Antibody side chains at the surface of a GIY-YIG domain-containing protein

The target, a bacterial GIY-YIG domain-containing protein: MVRQRSWSVYLVRCGDGALYTGITTDVSRRFAQHQQNGGKGAKYLRGKGPLQIVFKKEIGRRGLALRIERKIKRLSKGRKEELIEQDDMIKHMVTQAKEEPGSLACRA

The starting antibody Fv: VH: QITLKESGPTLVKPTQTLTLTCTVSGFSLDSYNVDWIRQPPGKALEWLGVIFVSGKTYYNAAFMSRLTITKDNSKNQVVLTMNNMDPVDTATYYCAREDEVIGPLDYWGQGTLVTVSS VL: DIQMTQSPSSLSASVGDRVTITCKASQDIDSSLAWYQQKPGKAPKLLIYDASSRYTGVPDRFSGSGYGTDFTFTISSLQPEDIATYFCQQDDDVPQTFGQGTKLEIK

Modelled complex:
Amino acid sequence: MVRQRSWSVYLVRCGDGALYTGITTDVSRRFAQHQQNGGKGAKYLRGKGPLQIVFKKEIGRRGLALRIERKIKRLSKGRKEELIEQDDMIKHMVTQAKEEPGSLACRA
Amino acid sequence: QITLKESGPTLVKPTQTLTLTCTVSGFSLDSYNVDWIRQPPGKALEWLGVIFVSGKTYYNAAFMSRLTITKDNSKNQVVLTMNNMDPVDTATYYCAREDEVIGPLDYWGQGTLVTVSS
Amino acid sequence: DIQMTQSPSSLSASVGDRVTITCKASQDIDSSLAWYQQKPGKAPKLLIYDASSRYTGVPDRFSGSGYGTDFTFTISSLQPEDIATYFCQQDDDVPQTFGQGTKLEIK
Repeated sequence: MVRQRSWSVYLVRCGDGALYTGITTDVSRRFAQHQQNGGKGAKYLRGKGPLQIVFKKEIGRRGLALRIERKIKRLSKGRKEELIEQDDMIKHMVTQAKEEPGSLACRA
Repeated sequence: QITLKESGPTLVKPTQTLTLTCTVSGFSLDSYNVDWIRQPPGKALEWLGVIFVSGKTYYNAAFMSRLTITKDNSKNQVVLTMNNMDPVDTATYYCAREDEVIGPLDYWGQGTLVTVSS
Repeated sequence: DIQMTQSPSSLSASVGDRVTITCKASQDIDSSLAWYQQKPGKAPKLLIYDASSRYTGVPDRFSGSGYGTDFTFTISSLQPEDIATYFCQQDDDVPQTFGQGTKLEIK
């Protein structure tokens, strides 16, 4: 039986207080990559330590995780801070994302 | 230079076990996952499975009962073992590097044709 | 499993032409789709990931678009070295699945 790999969304807080959003199948390993010298981590995060995982949520399919990542990246910093603190906010975003049609028609 | 190269027998008899070795260079198996994919003649590519950096494996359910992927990081080798080969398993077999940041398979081996016949 | 239906199966075009290849997924995969180029006897090469992002070193004449179920790969001005088979792949869910490929020839 194939075990389904699952994608998570996560936020990293930088030393200056900025927030970075990513997706991965292994948050702990991806975070360790962001902390290492060697170029495997995100270029945006280089030199921005100390880094801290401040949010993570298992989402599931990669496409859904990508959709959630885009929604989070569009949030203001204040709204991202609310996301970190309020369990209901991420649950609502996931529910909405599942209900969105996958059509080519995007509304601004 | 990132390379992957598949090696092993090119002819296998029905019911025998196939063992293919993917030797990687230019990157570490401590840092990247490796997938196995095959292409039967005239047909679409079929994903077989993946071995993660951690050593965890995920297999296509269609092959799961007869498929094993292992690795030895110190030898830069990933090994595919497929039991009970049948003529329908005749295909070119590829290994490929998987990058979870960008998603898909960014470097592939040249492939090796494995023919299963009496 | 997610089925990928690619069209056309083969295509013949002149140097300088705009070439378009399509893939349709059997379910919503958002933007979790890649395009590959494979020349005869050679390893596949990744061209496009996440539907529209060009992989490092890929010329800008190659592009991808689409979202959800319908995806398009475009070569804006065909060059002689673009003779190859092109195929799409979804990596939204396991097992990853591929289109059957489009064989591109120069007339």

The site is rich in positive charge. The heavy chain meets target R3, R5, T25, R29, R30 and K40, while the light chain reaches target loop residue R61 and the helix carrying R62, G63, R67 and R70. Numbering runs sequentially along each chain and follows no antibody scheme. All structures and binding changes here are predictions, not measurements. Each variant is built on, and compared with, the best design so far, called the working design.

1. Light-chain D92, in CDR-L3, packs and forms a salt bridge with target R61 and hydrogen-bonds to the backbone of target R62 and G63. What does D92L do? The modelled interaction gets much weaker, and no reliable pose emerges. Leucine is similar in size but uncharged, so it probably sacrifices important polar contacts.

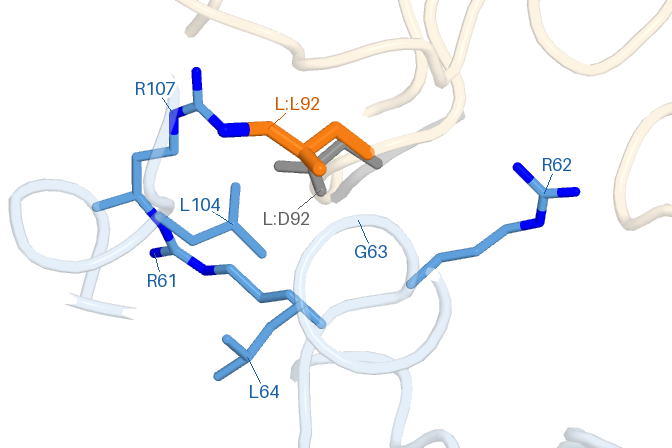
Light-chain D92L is shown near target R61, R62 and G63, with the old side chain gray, the new one orange and target residues blue. In every panel, a dashed line is a polar contact in that particular model; some don't hold up in repeat predictions, and the text doesn't count them.

2. What follows from heavy-chain E100N + light-chain D92E, where E100 hydrogen-bonds to target T25 and D92 holds target R61 through G63? The pair is computed to be strongly unfavorable. The complex cannot be placed with confidence, and either the lost charge or the longer acid could contribute.

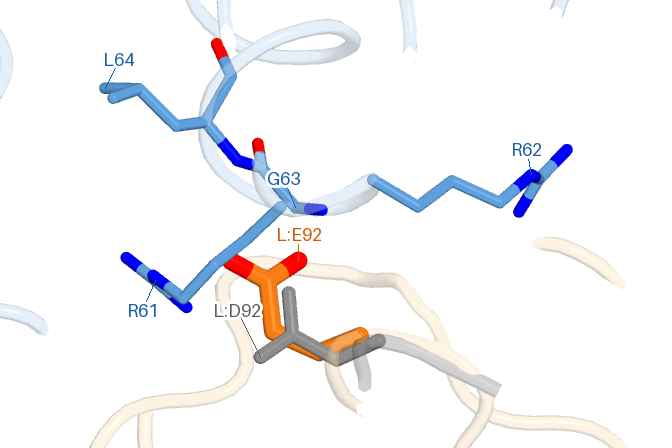
Light-chain D92E is overlaid on the earlier pose beside target R61, R62 and G63.

3. Heavy-chain I102 only grazes target R62, while light-chain D92 pairs with target R61. How does heavy-chain I102V + light-chain D92F fare? Predicted binding is far weaker, with no dependable structure. An aromatic ring replacing the aspartate is the likelier cause, though neither swap is tested alone.

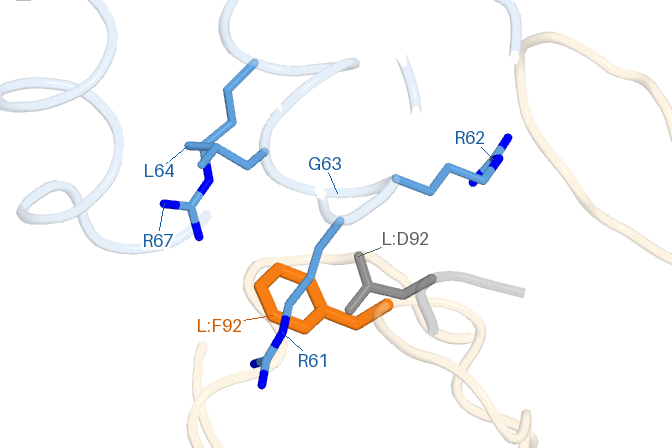
Light-chain D92F appears with target R61, R62, G63 and R67.

4. Heavy-chain S31 brushes target Q33 and K40, and heavy-chain Y58 lies against target R3 and R5. What happens with S31T + Y58R? The modelled interaction weakens sharply, and its geometry is uncertain. Placing arginine beside two target arginines plausibly causes repulsion, but the threonine's share is unknown.

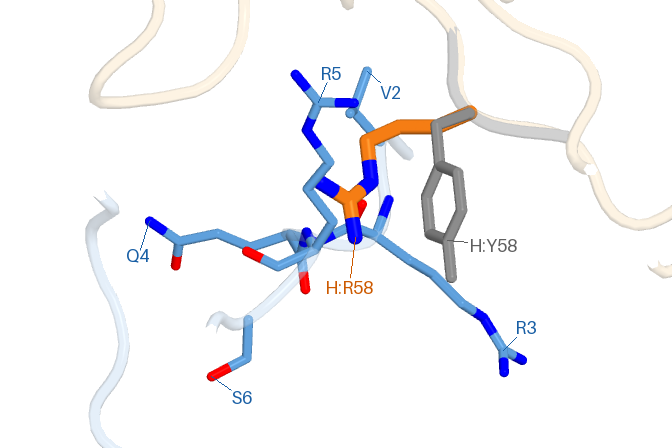
Heavy-chain Y58R is overlaid on the earlier pose near target R3, Q4 and R5.

5. Light-chain S32, in CDR-L1, hydrogen-bonds to target R62. What is the effect of S32V? The modelled interaction gets stronger, and the swap enters the working design. Valine rests against target R62, suggesting that nonpolar contact with the long arginine side chain is worth more here than the hydrogen bond. Elsewhere, target R5 gains a hydrogen bond with light-chain D91 and loses its salt bridge with heavy-chain E98.

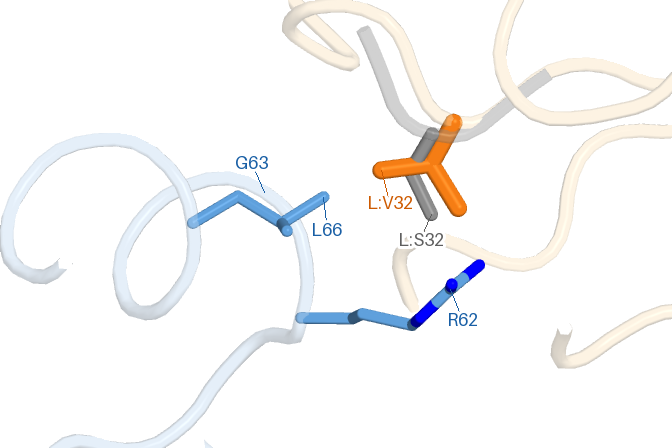
Light-chain S32V is drawn with target R62, G63 and L66.

6. Heavy-chain S54, in CDR-H2, has no consistent partner, and heavy-chain G103, in CDR-H3, hardly reaches target R62. What does S54E + G103W bring? It is computed to be favorable, and both swaps are carried forward. E54 forms a salt bridge with target R29 despite the nearby negative charge of target D26, while W103 finds no stable contact in this model. Heavy-chain D99 also pairs with target K40. The new charge pairs may explain the gain, but neither swap can be credited separately.

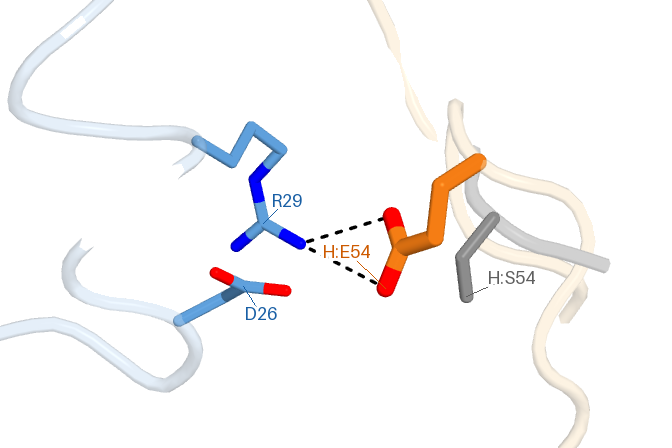
Heavy-chain S54E is shown beside target D26 and R29.

7. Heavy-chain E100 now forms a salt bridge with target R29, and light-chain V94 leans on target R5. How does heavy-chain E100Y + light-chain V94D compare? The modelled interaction is much weaker and yields no trustworthy pose. Losing a charge pair, a nonpolar contact or both could be responsible.

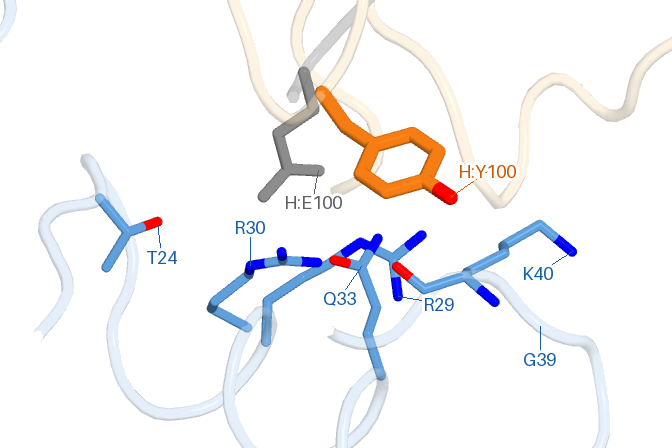
Heavy-chain E100Y appears among target T24, R29, R30 and K40.

8. Heavy-chain Y32, in CDR-H1, lies against target K40. What does Y32W change? Predicted binding stays about level, so tyrosine remains. Tryptophan meets the same lysine, and although other contacts shift, either ring seems to serve.

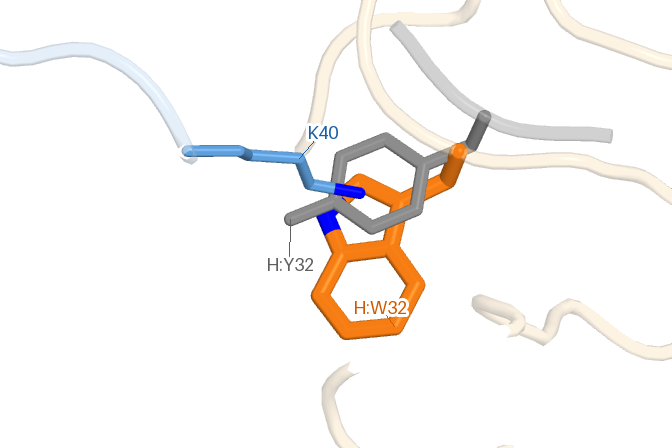
Heavy-chain Y32W is drawn with target K40.

9. Heavy-chain D99 pairs with target K40, while heavy-chain W103 lacks a steady partner. What comes of D99E + W103D? The variant is computed to be unfavorable. E99 keeps its salt bridge and D103 adds one to target R62, so the contacts do not explain the decline.

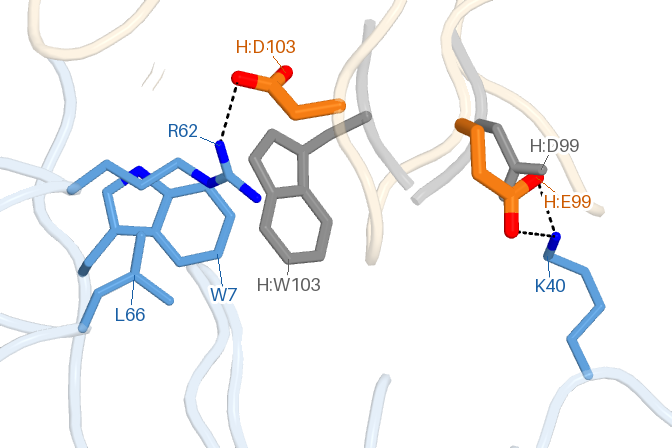
Heavy-chain D99E + W103D is shown with target W7, K40, R62 and L66.

10. What does light-chain D92E do alone, at the position holding target R61 through G63? The modelled interaction gets far weaker. Glutamate still touches target R61 and bonds to target G63, but the R61 salt bridge and the backbone bond to target R62 disappear. Light-chain D91 and Y67 also lose polar contacts. Since the charge is unchanged, the extra methylene probably disturbs a close geometric fit.

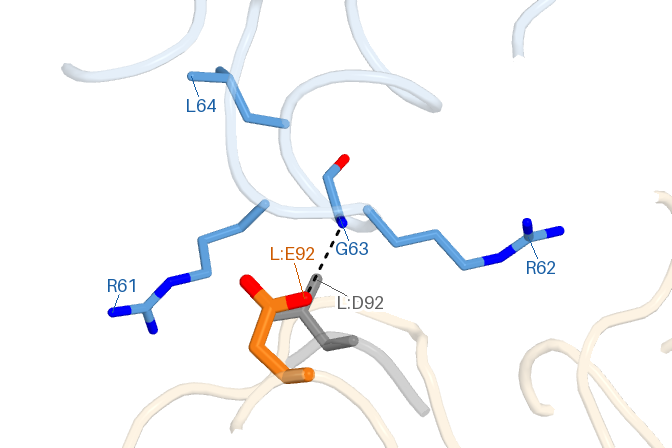
Light-chain D92E appears beside target R61 through L64.

11. Heavy-chain S31 skims target K40, and light-chain D93 rests on target R61. Where does heavy-chain S31W + light-chain D93Q lead? The computed effect is neutral, and neither swap is kept. W31 contacts target Q33 and K40, with a backbone hydrogen bond to the latter, and Q93 still meets target R61. The added contacts bring no evident net benefit.

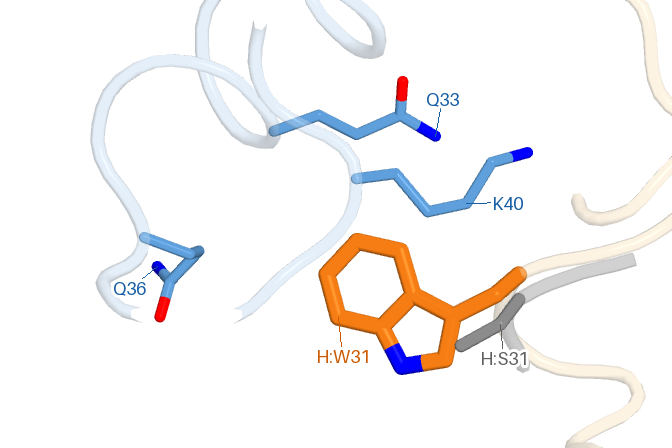
Heavy-chain S31W is drawn near target Q33, Q36 and K40.

12. Light-chain D30 touches target G63 and forms salt bridges with target R67 and R70, while light-chain D92 pairs with target R61. What about D30W + D92W? This is computed to be highly unfavorable, with no convincing pose. Bulky neutral rings remove the charge pairing and may also crowd the target helix.

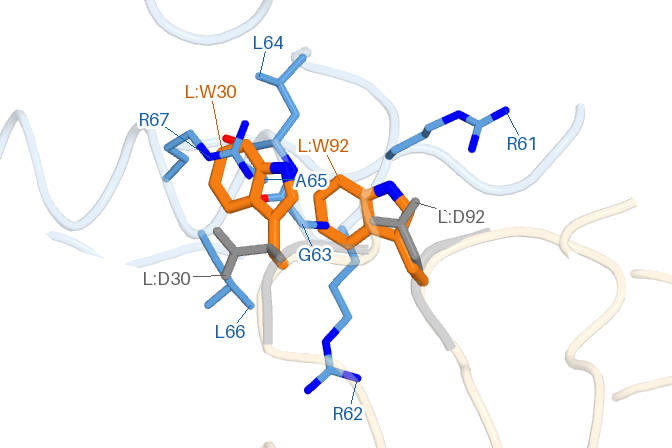
Light-chain D30W + D92W is overlaid on the earlier pose along target R61 through R67.

13. Heavy-chain F52, in CDR-H2, currently sits against target T25. How does F52H perform? The modelled interaction strengthens, and histidine joins the working design. It both packs against target R5 and hydrogen-bonds to it, while heavy-chain T57 gains a backbone bond with target R3. Some light-chain contacts lapse, but a smaller, polar ring appears to suit this spot.

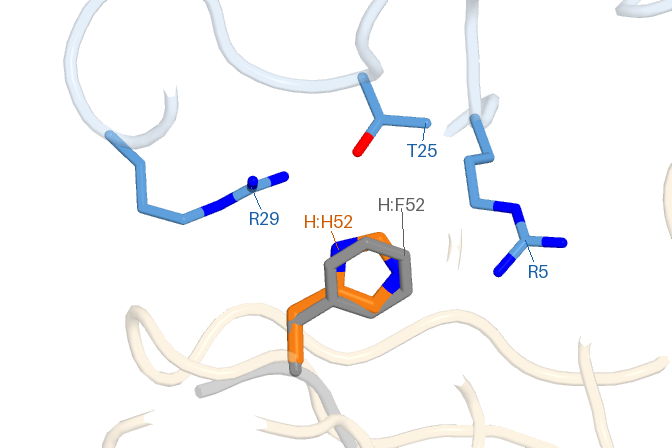
Heavy-chain F52H is shown with target R5, T25 and R29.

14. With heavy-chain H52 bonded to target R5 and heavy-chain D99 paired with target K40, what does H52L + D99H do? Predicted binding becomes much weaker. L52 scarcely reaches target R5, H99 has no lasting contact, and heavy-chain Y32 loses target K40. Either lost polar interaction could account for the drop.

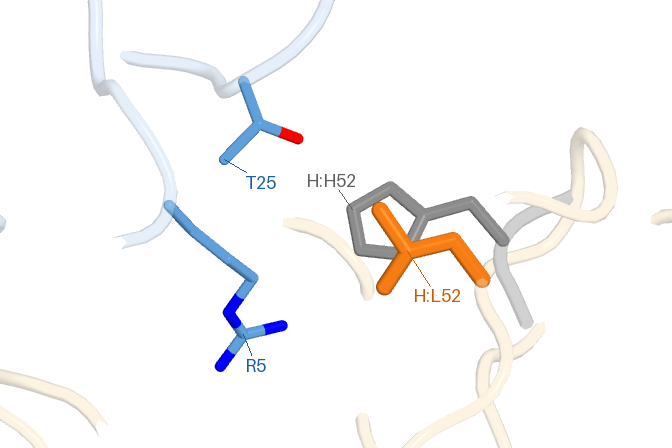
Heavy-chain H52L appears beside target R5 and T25.

15. Heavy-chain E98, in CDR-H3, again has a salt bridge with target R5. What results from E98M? The modelled interaction is essentially unchanged, and glutamate stays. Methionine makes no steady contact, so the bridge may be dispensable, or offset by a new one between heavy-chain K56 and target D26.

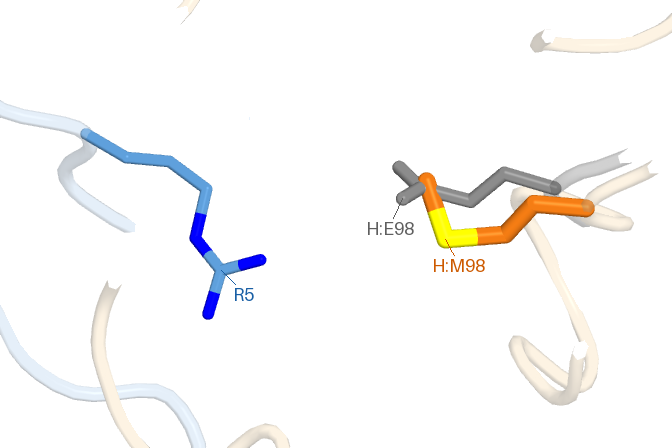
Heavy-chain E98M is drawn with target R5.

16. Light-chain S31 makes only glancing contact with target R107. How does S31N fare? It is computed to be about neutral and is not retained. Asparagine merely brushes target L66, consistent with a peripheral position.

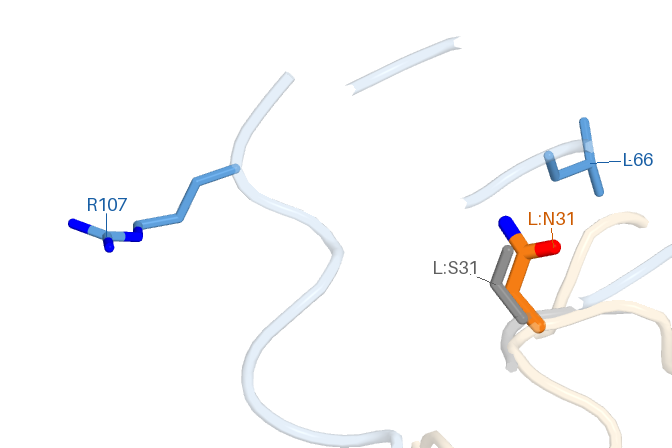
Light-chain S31N is shown near target L66 and R107.

17. Heavy-chain K56 just reaches target R3. What does K56R do? The modelled interaction holds roughly steady, so lysine remains. Arginine lies against target R3 but brings like charges together, and heavy-chain T57 loses its bond there. These effects may cancel.

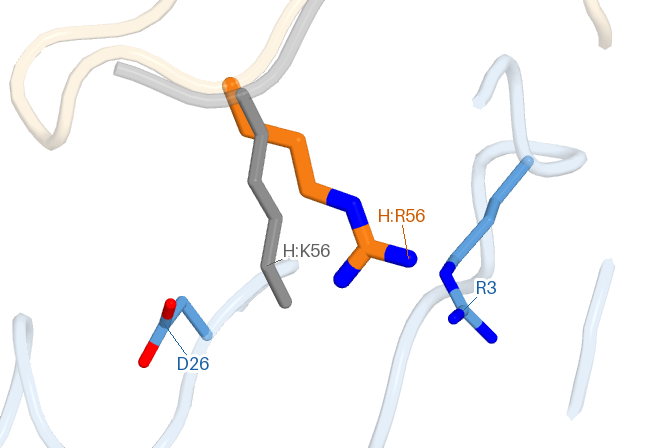
Heavy-chain K56R appears with target R3 and D26.

The best design overall carries light-chain S32V and heavy-chain F52H + S54E + G103W. Its interface is confidently modelled, and its predicted binding is far stronger than that of the starting Fv.

Its sequence: VH: QITLKESGPTLVKPTQTLTLTCTVSGFSLDSYNVDWIRQPPGKALEWLGVIHVEGKTYYNAAFMSRLTITKDNSKNQVVLTMNNMDPVDTATYYCAREDEVIWPLDYWGQGTLVTVSS VL: DIQMTQSPSSLSASVGDRVTITCKASQDIDSVLAWYQQKPGKAPKLLIYDASSRYTGVPDRFSGSGYGTDFTFTISSLQPEDIATYFCQQDDDVPQTFGQGTKLEIK

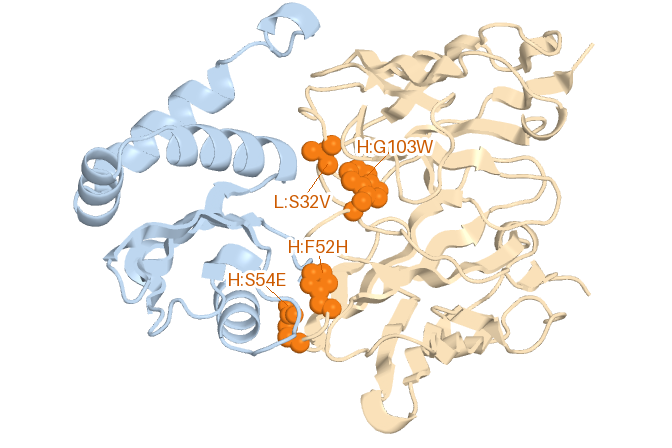
The whole final complex shows the target in pale blue and the binder in pale orange, with side chains that differ from the start as orange spheres.

Against this target, the predictions favor precisely placed acids. The clearest case is light-chain D92 at target R61 through G63, where even glutamate is strongly disfavored. Light-chain D30 and heavy-chain E54, D99 and E100 also pair with target arginines or lysine, though their individual contributions are not isolated. Around them, the models prefer a small nonpolar valine at light-chain 32 against target R62 and a hydrogen-bonding histidine at heavy-chain 52 against target R5. Heavy-chain 32 accepts either tyrosine or tryptophan, and heavy-chain W103 lies against target R62 in the final model.

The predictions argue against replacing light-chain D92 and, less certainly, against removing those other acids or putting a positive charge at heavy-chain 58. They also caution against judging by contacts alone, since an extra salt bridge or a larger ring need not strengthen the modelled interaction.